# A minibinder on the strands and loops of a DUF6265 domain

The starting design is a 72-residue minibinder that lays its amino terminus and first helix across the strands of its target, a DUF6265 domain-containing protein from Sphingomonas.

Target sequence: MLLLLASLTLDARQPDLGWLAGHWCTEPKNGTVICDSWAPMDKGVMHGKNISRTGGTVRTNETMTITVDELGMVFHAEPANQAPGDFRMATFDPAARSVTFEERSHDYPQRVRYRREGEKLLAEISMLDGSKAVRWTFHRTLE

Starting binder sequence: FLLAALLAILMGGDDDGEDSKEYKKALAELVKAYQAGEKGITVKIDDQEYYVPLPPNSKEMDKAQKQYEKNR

Co-folded model of the target and the binder:
Amino acid sequence: MLLLLASLTLDARQPDLGWLAGHWCTEPKNGTVICDSWAPMDKGVMHGKNISRTGGTVRTNETMTITVDELGMVFHAEPANQAPGDFRMATFDPAARSVTFEERSHDYPQRVRYRREGEKLLAEISMLDGSKAVRWTFHRTLE
Amino acid sequence: FLLAALLAILMGGDDDGEDSKEYKKALAELVKAYQAGEKGITVKIDDQEYYVPLPPNSKEMDKAQKQYEKNR
């Protein structure tokens, strides 16, 4: 039955961030590599971690989650030595492999954006209007 | 948010070469702005601009300040 096929596919109302999962690292800069890693979605949560690696020493800069709720997804960041922050999903474009999370009440950042281009992951933080943008390019690596 | 990552880059090298001097200079700019109580500053590293918010009582900036003092 055609209706049964429709019921077997993931609904467009449940965002699929499977393209974000992986281990993603920058090119070295001043002897340091920055990596984002994201576990696949499991029971409504993706777990993430941002690390730096310098000369064999690894430090965790931030842990993160993306959690599914009725309105979409929430990005939660826990910097190692700062207060945590929440950003609600504002846009989701599965064809472009792009997602944006926003919180207007923060001083900075107010927007977190991810986009995947092949084996590159592009991350950007900024104000809501795109000003004060800081951009990171990660390349997929093996774990 | 990404402040710790930027600081890891600025403080990462042990090399006294010309490239190390650029990162040490950027670190000094950040620390001086933090000490002056500025809300944020834009620094330029490798032809890219980075906006860096500088909240008061930042543990990351306290670490950066210690490194700046060692560099002096």
């Amino acid at each position: 039955m055609l209706l049964l096929l429709a019921s077997l596919t993931l609904d467009a109302r449940q965002p699929d961030l499977g393209w974000l999962a992986g281990h993603w690292c920058t090119e070295p800069k001043n002897g340091t590599v920055i990596c984002d890693s994201w576990a696949p979605m499991d029971k409504g949560v993706m777990h993430g971690k941002n690390i730096s690696r310098t000369g064999g020493t690894v430090r965790t800069n931030e842990t993160m989650t993306i959690t599914v709720d009725e309105l979409g997804m929430v990005f939660h960041a826990e910097p190692a030595n700062q207060a945590p922050g929440d950003f609600r999903m504002a846009t989701f474009d599965p064809a472009a492999r792009s997602v944006t999370f926003e919180e207007r009440s923060h001083d900075y950042p107010q927007r977190v954006r991810y986009r995947r281009e092949g084996e590159k992951l592009l991350a950007e933080i900024s104000m809501l209007d795109g000003s004060k943008a800081v951009r990171w390019t990660f390349h997929r690596t093996l774990e | 948010f990404l402040l710790a990552a930027l600081l890891a880059i600025l403080m990462g090298g042990d090399d006294d070469g010309e490239d190390s001097k650029e990162y040490k200079k950027a670190l000094a700019e950040l620390v001086k702005a933090y000490q002056a109580g500025e809300k944020g500053i834009t620094v330029k590293i490798d032809d890219q601009e980075y906006y860096v918010p500088l909240p008061p009582n930042s543990k990351e900036m306290d670490k950066a300040q210690k490194q700046y003092e060692k560099n002096r």

The binder's Phe1 rests against target Ala77, Phe87, Pro109 and Ile125, while its Leu2, Ala5 and Ile9 gather around target Trp136. The end of that helix meets the target's Asn30 loop. Alongside, the binder's second strand brings Tyr50, Tyr51 and Pro53 onto a patch formed by target Tyr108, Lys132 and Val134.

All structures and binding effects described here come from prediction rather than measurement. Each candidate is made from the working design, the best so far, and compared with it. Changed residues always belong to the binder, and their contact partners to the target.

## Binder loops and neighboring contacts

The first candidate, Pro55→Lys, replaces a loop proline that only grazes target Gln82. It is superior by the score and becomes the working design. Lys55 finds no lasting partner, so the contacts do not explain the gain.

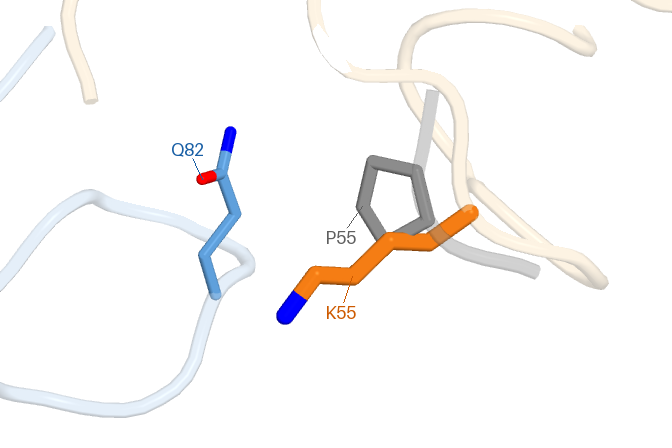
Pro55→Lys beside target Gln82, with the old side chain in gray, the new one in orange and target residues in blue. These views use one predicted model apiece and draw its polar contacts as dashes; the text counts only contacts that most of the models share.

Leu2→Glu + Ile9→Gln alters two hydrophobic residues. Leu2 lies against target Ile125 and Trp136; Ile9 nestles among Lys29, Thr32, Ile34 and Trp136 and makes a backbone hydrogen bond to Asn30. By the score, the pair is far inferior. Glu2 now hydrogen-bonds to Gln82, and Gln9 keeps the Asn30 bond but loses Lys29 and Trp136. Polar groups probably suit this greasy patch poorly, although the two effects cannot be separated here.

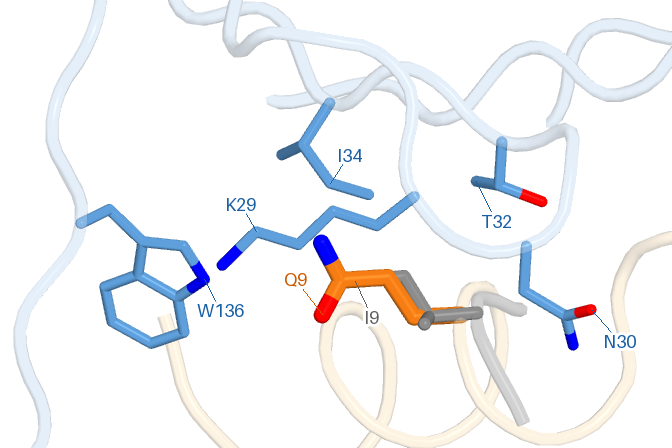
Ile9→Gln among target Lys29, Asn30, Thr32, Ile34 and Trp136.

In Asp46→Phe + Tyr51→Phe, the aspartate forms a salt bridge with target Lys29, and the tyrosine leans on Tyr108 and Lys132. The candidate is about level with the working design and is set aside. Phe46 makes no steady contact, while Phe51 keeps both partners, suggesting that neither the salt bridge nor the hydroxyl is essential.

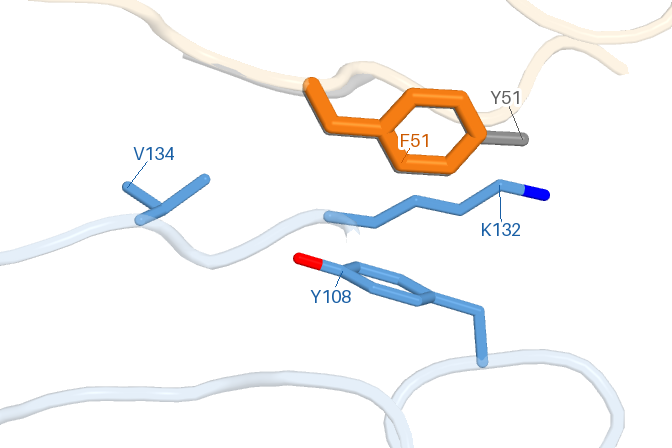
Tyr51→Phe near target Tyr108, Lys132 and Val134.

Gly17→Asp adds a charge at a loop position with no regular target contact. The score is essentially unchanged, and the glycine stays. The aspartate does not engage the target either.

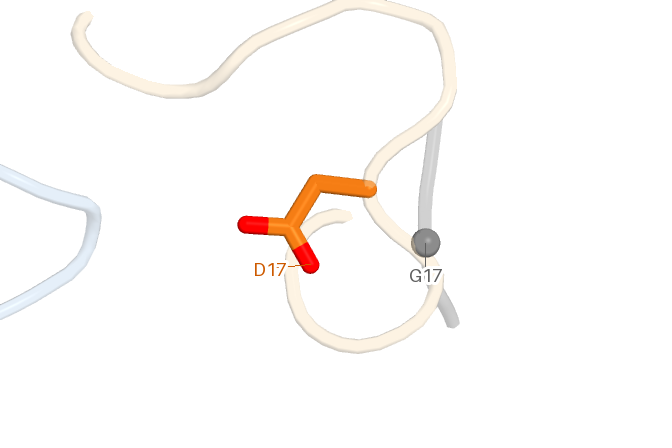
Gly17→Asp, with no target residue close enough to be drawn.

## Around the target's Lys29 and Asn30

Leu10→Phe + Gly12→Lys enlarges two residues near the end of the first helix. Leu10 makes a backbone hydrogen bond to target Asn30, and Gly12 brushes Asn30, Thr32 and Thr54. The result is greatly inferior by the score. No reliable binding arrangement emerges; crowding is plausible, but either change could be responsible.

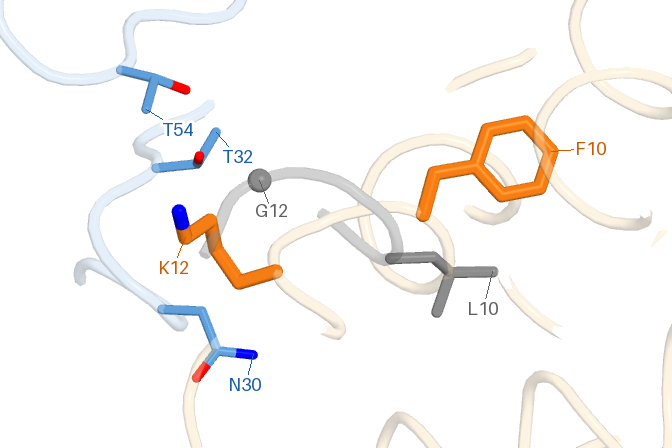
Leu10→Phe + Gly12→Lys near target Asn30, Thr32 and Thr54.

Ile9→Leu + Gly12→Ser is subtler, reshaping the side chain between target Ile34 and Trp136 and adding a small one at the glycine beside Thr32. This candidate proves far inferior by the score. Leu9 keeps the isoleucine's partners and Ser12 hydrogen-bonds to Thr32, but backbone hydrogen bonds vanish, from binder Ala8 to Thr32 and from binder Leu10 and Gly13 to Asn30. The pair appears to disturb a close backbone fit that new side-chain contacts cannot replace.

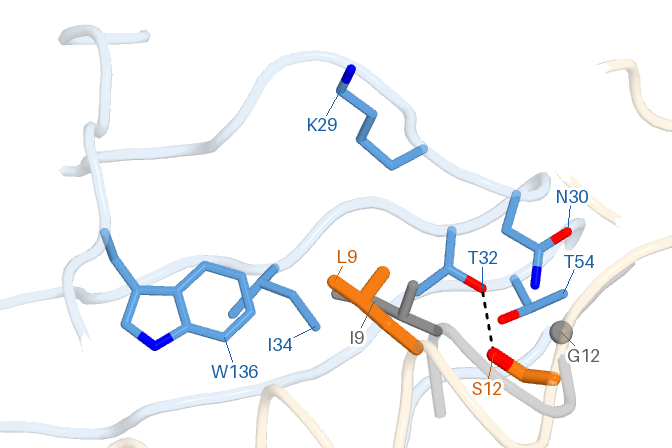
Ile9→Leu + Gly12→Ser with target Lys29, Asn30, Thr32, Ile34, Thr54 and Trp136.

Tyr23→His changes a ring in the second helix that rests on target Asn30. The score rates it far inferior. The binder has no dependable placement, perhaps because the smaller, more polar ring gives less support to this part of the interface.

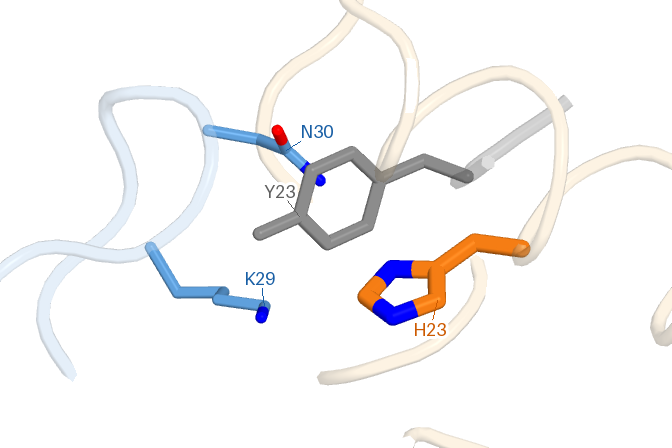
Tyr23→His beside target Lys29 and Asn30.

Gln48→Arg replaces a second-strand residue lightly touching target Lys29 and Arg135. It is inferior by the score, and by a wide margin. The binder adopts a different pose in which Arg48 has no steady partner. Repulsion from the two positive target residues is a likely cause.

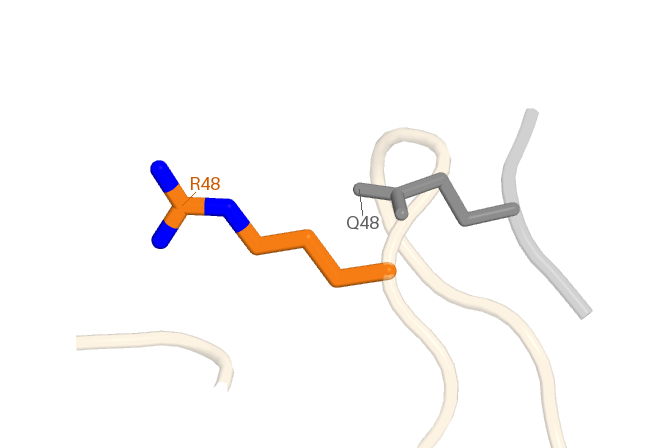
Gln48→Arg, with the old binder laid onto the new pose and no target residue near enough to be drawn.

## The amino terminus and the Trp136 surface

Leu2→Glu now appears alone, removing the leucine that lies on target Ile125 and Trp136. By the score it is far inferior. The pose shifts, leaving Glu2 against Pro79 and Gln82 and close to the like charge of Glu62. This change is sufficient for a large predicted loss, possibly through charge repulsion.

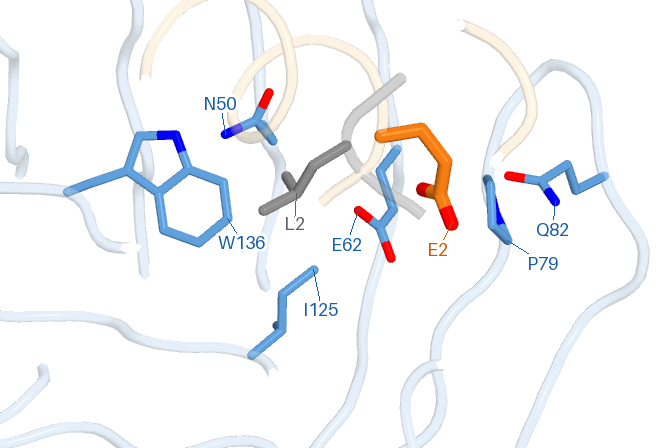
Leu2→Glu with target Glu62, Pro79, Gln82, Ile125 and Trp136.

Ala5→Leu lengthens a small helix residue that sits against target Ile34 and Trp136. The candidate comes out much inferior by the score. It cannot be placed on the target with confidence, which suggests room for a methyl group here but not for a branched chain.

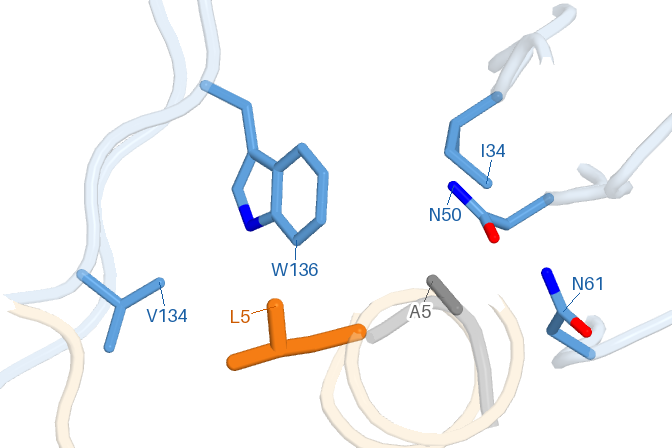
Ala5→Leu laid onto the earlier design's pose, near target Ile34, Val134 and Trp136.

Leu2→Gly + Asp19→Glu removes the side chain touching target Ile125 and Trp136 and lengthens a second-helix acid that has no steady partner. The combination is superior by the score, and both changes enter the working design. Gly2 merely skims Glu62 and Trp136, Glu19 stays off the interface, and binder Phe1 trades Ile125 for Pro79. A more flexible terminus may settle better, though neither change can be credited alone. Since leucine's packing is dispensable here, the earlier trouble with Glu2 probably comes from what glutamate adds.

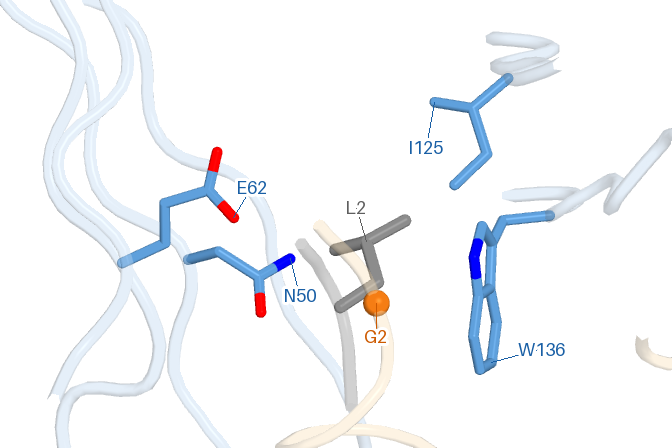
Leu2→Gly near target Asn50, Glu62, Ile125 and Trp136.

Phe1→Gln + Lys59→Arg exchanges the ring lying on target Ala77, Pro79, Phe87 and Pro109, along with a third-helix lysine that just reaches Asn81. The score shows little difference, and neither change is kept. Gln1 makes a backbone hydrogen bond to Glu62, while binder Arg59 has no lasting contact. Despite its extensive packing, the phenylalanine seems replaceable, at least in this pairing.

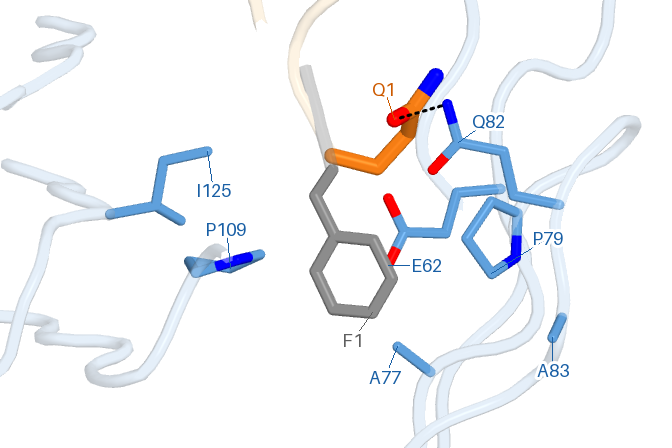
Phe1→Gln with target Glu62, Ala77, Pro79, Gln82 and Pro109.

## The binder's later helices and strands

Tyr23→His returns on the updated working design, where the tyrosine still rests on target Asn30. Once more it is far inferior by the score. This time the histidine is modelled against Asn30, so merely reaching that residue seems insufficient. Tyrosine's larger ring may fit better or help hold the binder's shape.

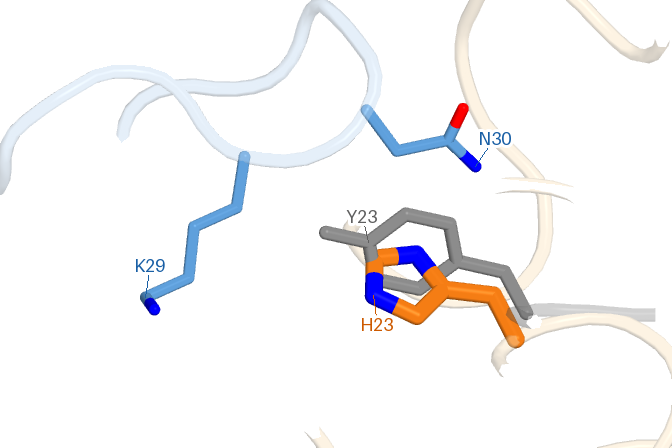
Tyr23→His in the updated design, near target Lys29 and Asn30.

Gly12→Tyr + Tyr23→Arg changes both the glycine skirting target Asn30, Thr32 and Thr54 and the ring on Asn30. The score places this candidate as far inferior. No trustworthy pose results. Crowding at position 12 and loss of the ring at 23 are both plausible causes.

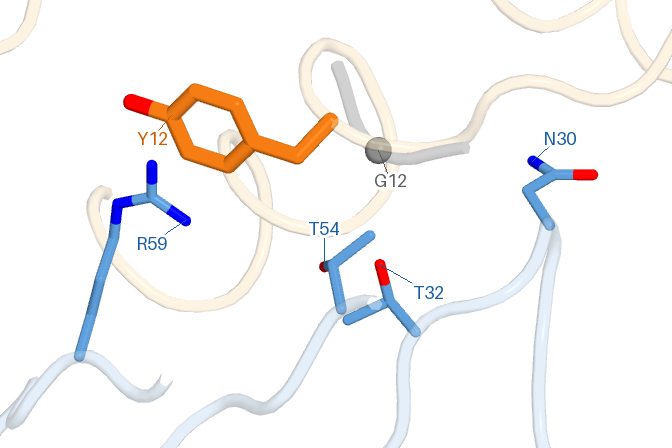
Gly12→Tyr near target Asn30, Thr32, Thr54 and Arg59.

Lys63→Glu reverses a third-helix charge that has no steady target contact in the working design. The two versions are comparable by the score, so lysine remains. Glu63 does form a salt bridge with target Arg59, but an exposed ion pair often gains little over contact with water.

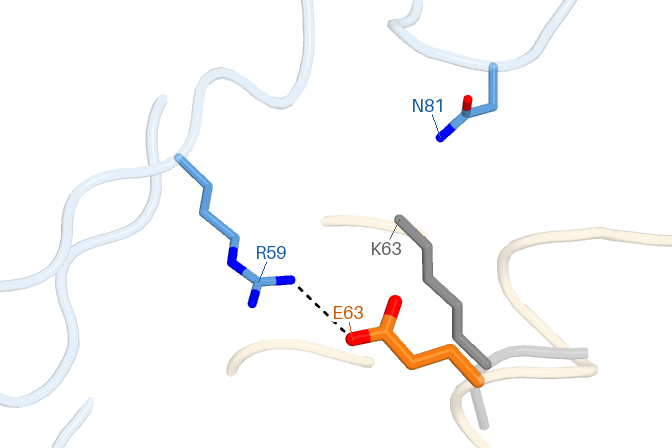
Lys63→Glu near target Arg59 and Asn81.

Ile41→Val shortens a first-strand residue that does not engage the target. The score hardly moves, and the change is dropped. Valine likewise stays clear of the interface and, being beta-branched, probably suits the strand equally well.

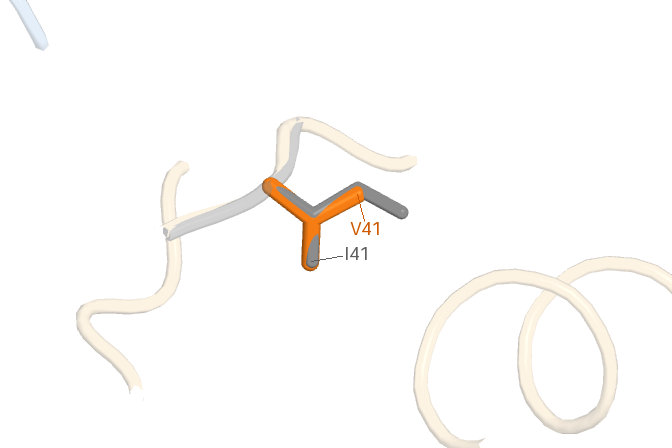
Ile41→Val, with no target residue within drawing range.

Val52→Ala trims a second-strand residue without a regular target partner. It is roughly equivalent by the score and is not adopted. Ala52 makes no steady contact either, leaving its neighbors to touch the target.

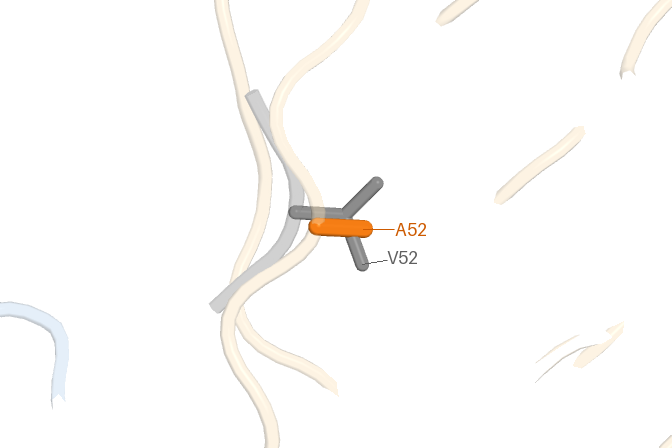
Val52→Ala, with no target residue close enough to show.

## The assembled interface

The best design overall carries Leu2→Gly + Asp19→Glu + Pro55→Lys. It is far superior to the start by the score, and its interface is predicted with confidence, although none of the new residues makes a firm target contact.

Final binder sequence: FGLAALLAILMGGDDDGEESKEYKKALAELVKAYQAGEKGITVKIDDQEYYVPLKPNSKEMDKAQKQYEKNR

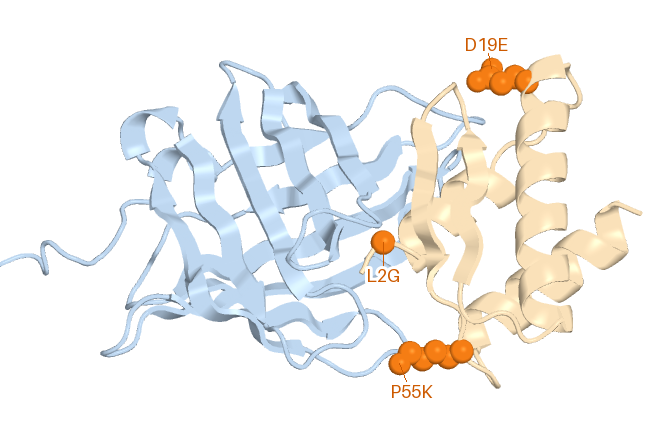
The whole final complex, with the target in pale blue, the binder in pale orange and side chains that differ from the start as orange spheres.

## What this target wants from a binder

The predictions favor a closely fitted helix over target Ile34 and Trp136, with a small alanine at binder position 5 and hydrophobic isoleucine at 9. They favor preserving the backbone hydrogen bonds to target Asn30 and Thr32, with tyrosine at binder position 23 beside them. Glycine is the safest choice at 12, though it is only ever changed together with another residue, as is Ile9.

On the binder's second strand, neutral Gln48 hydrogen-bonds to the backbone of target Arg135, Tyr50 covers Val134 and Trp136, and an aromatic ring at 51 joins Pro53 against Tyr108. The terminus appears more forgiving, accepting glutamine at 1 and glycine at 2 in the combinations tried.

The predictions argue against a negative charge at binder position 2, bulk at 5, histidine at 23 and a positive charge at 48. Salt bridges from positions 46 and 63 show little predicted value beside the fit of the helix and the loop that follows it.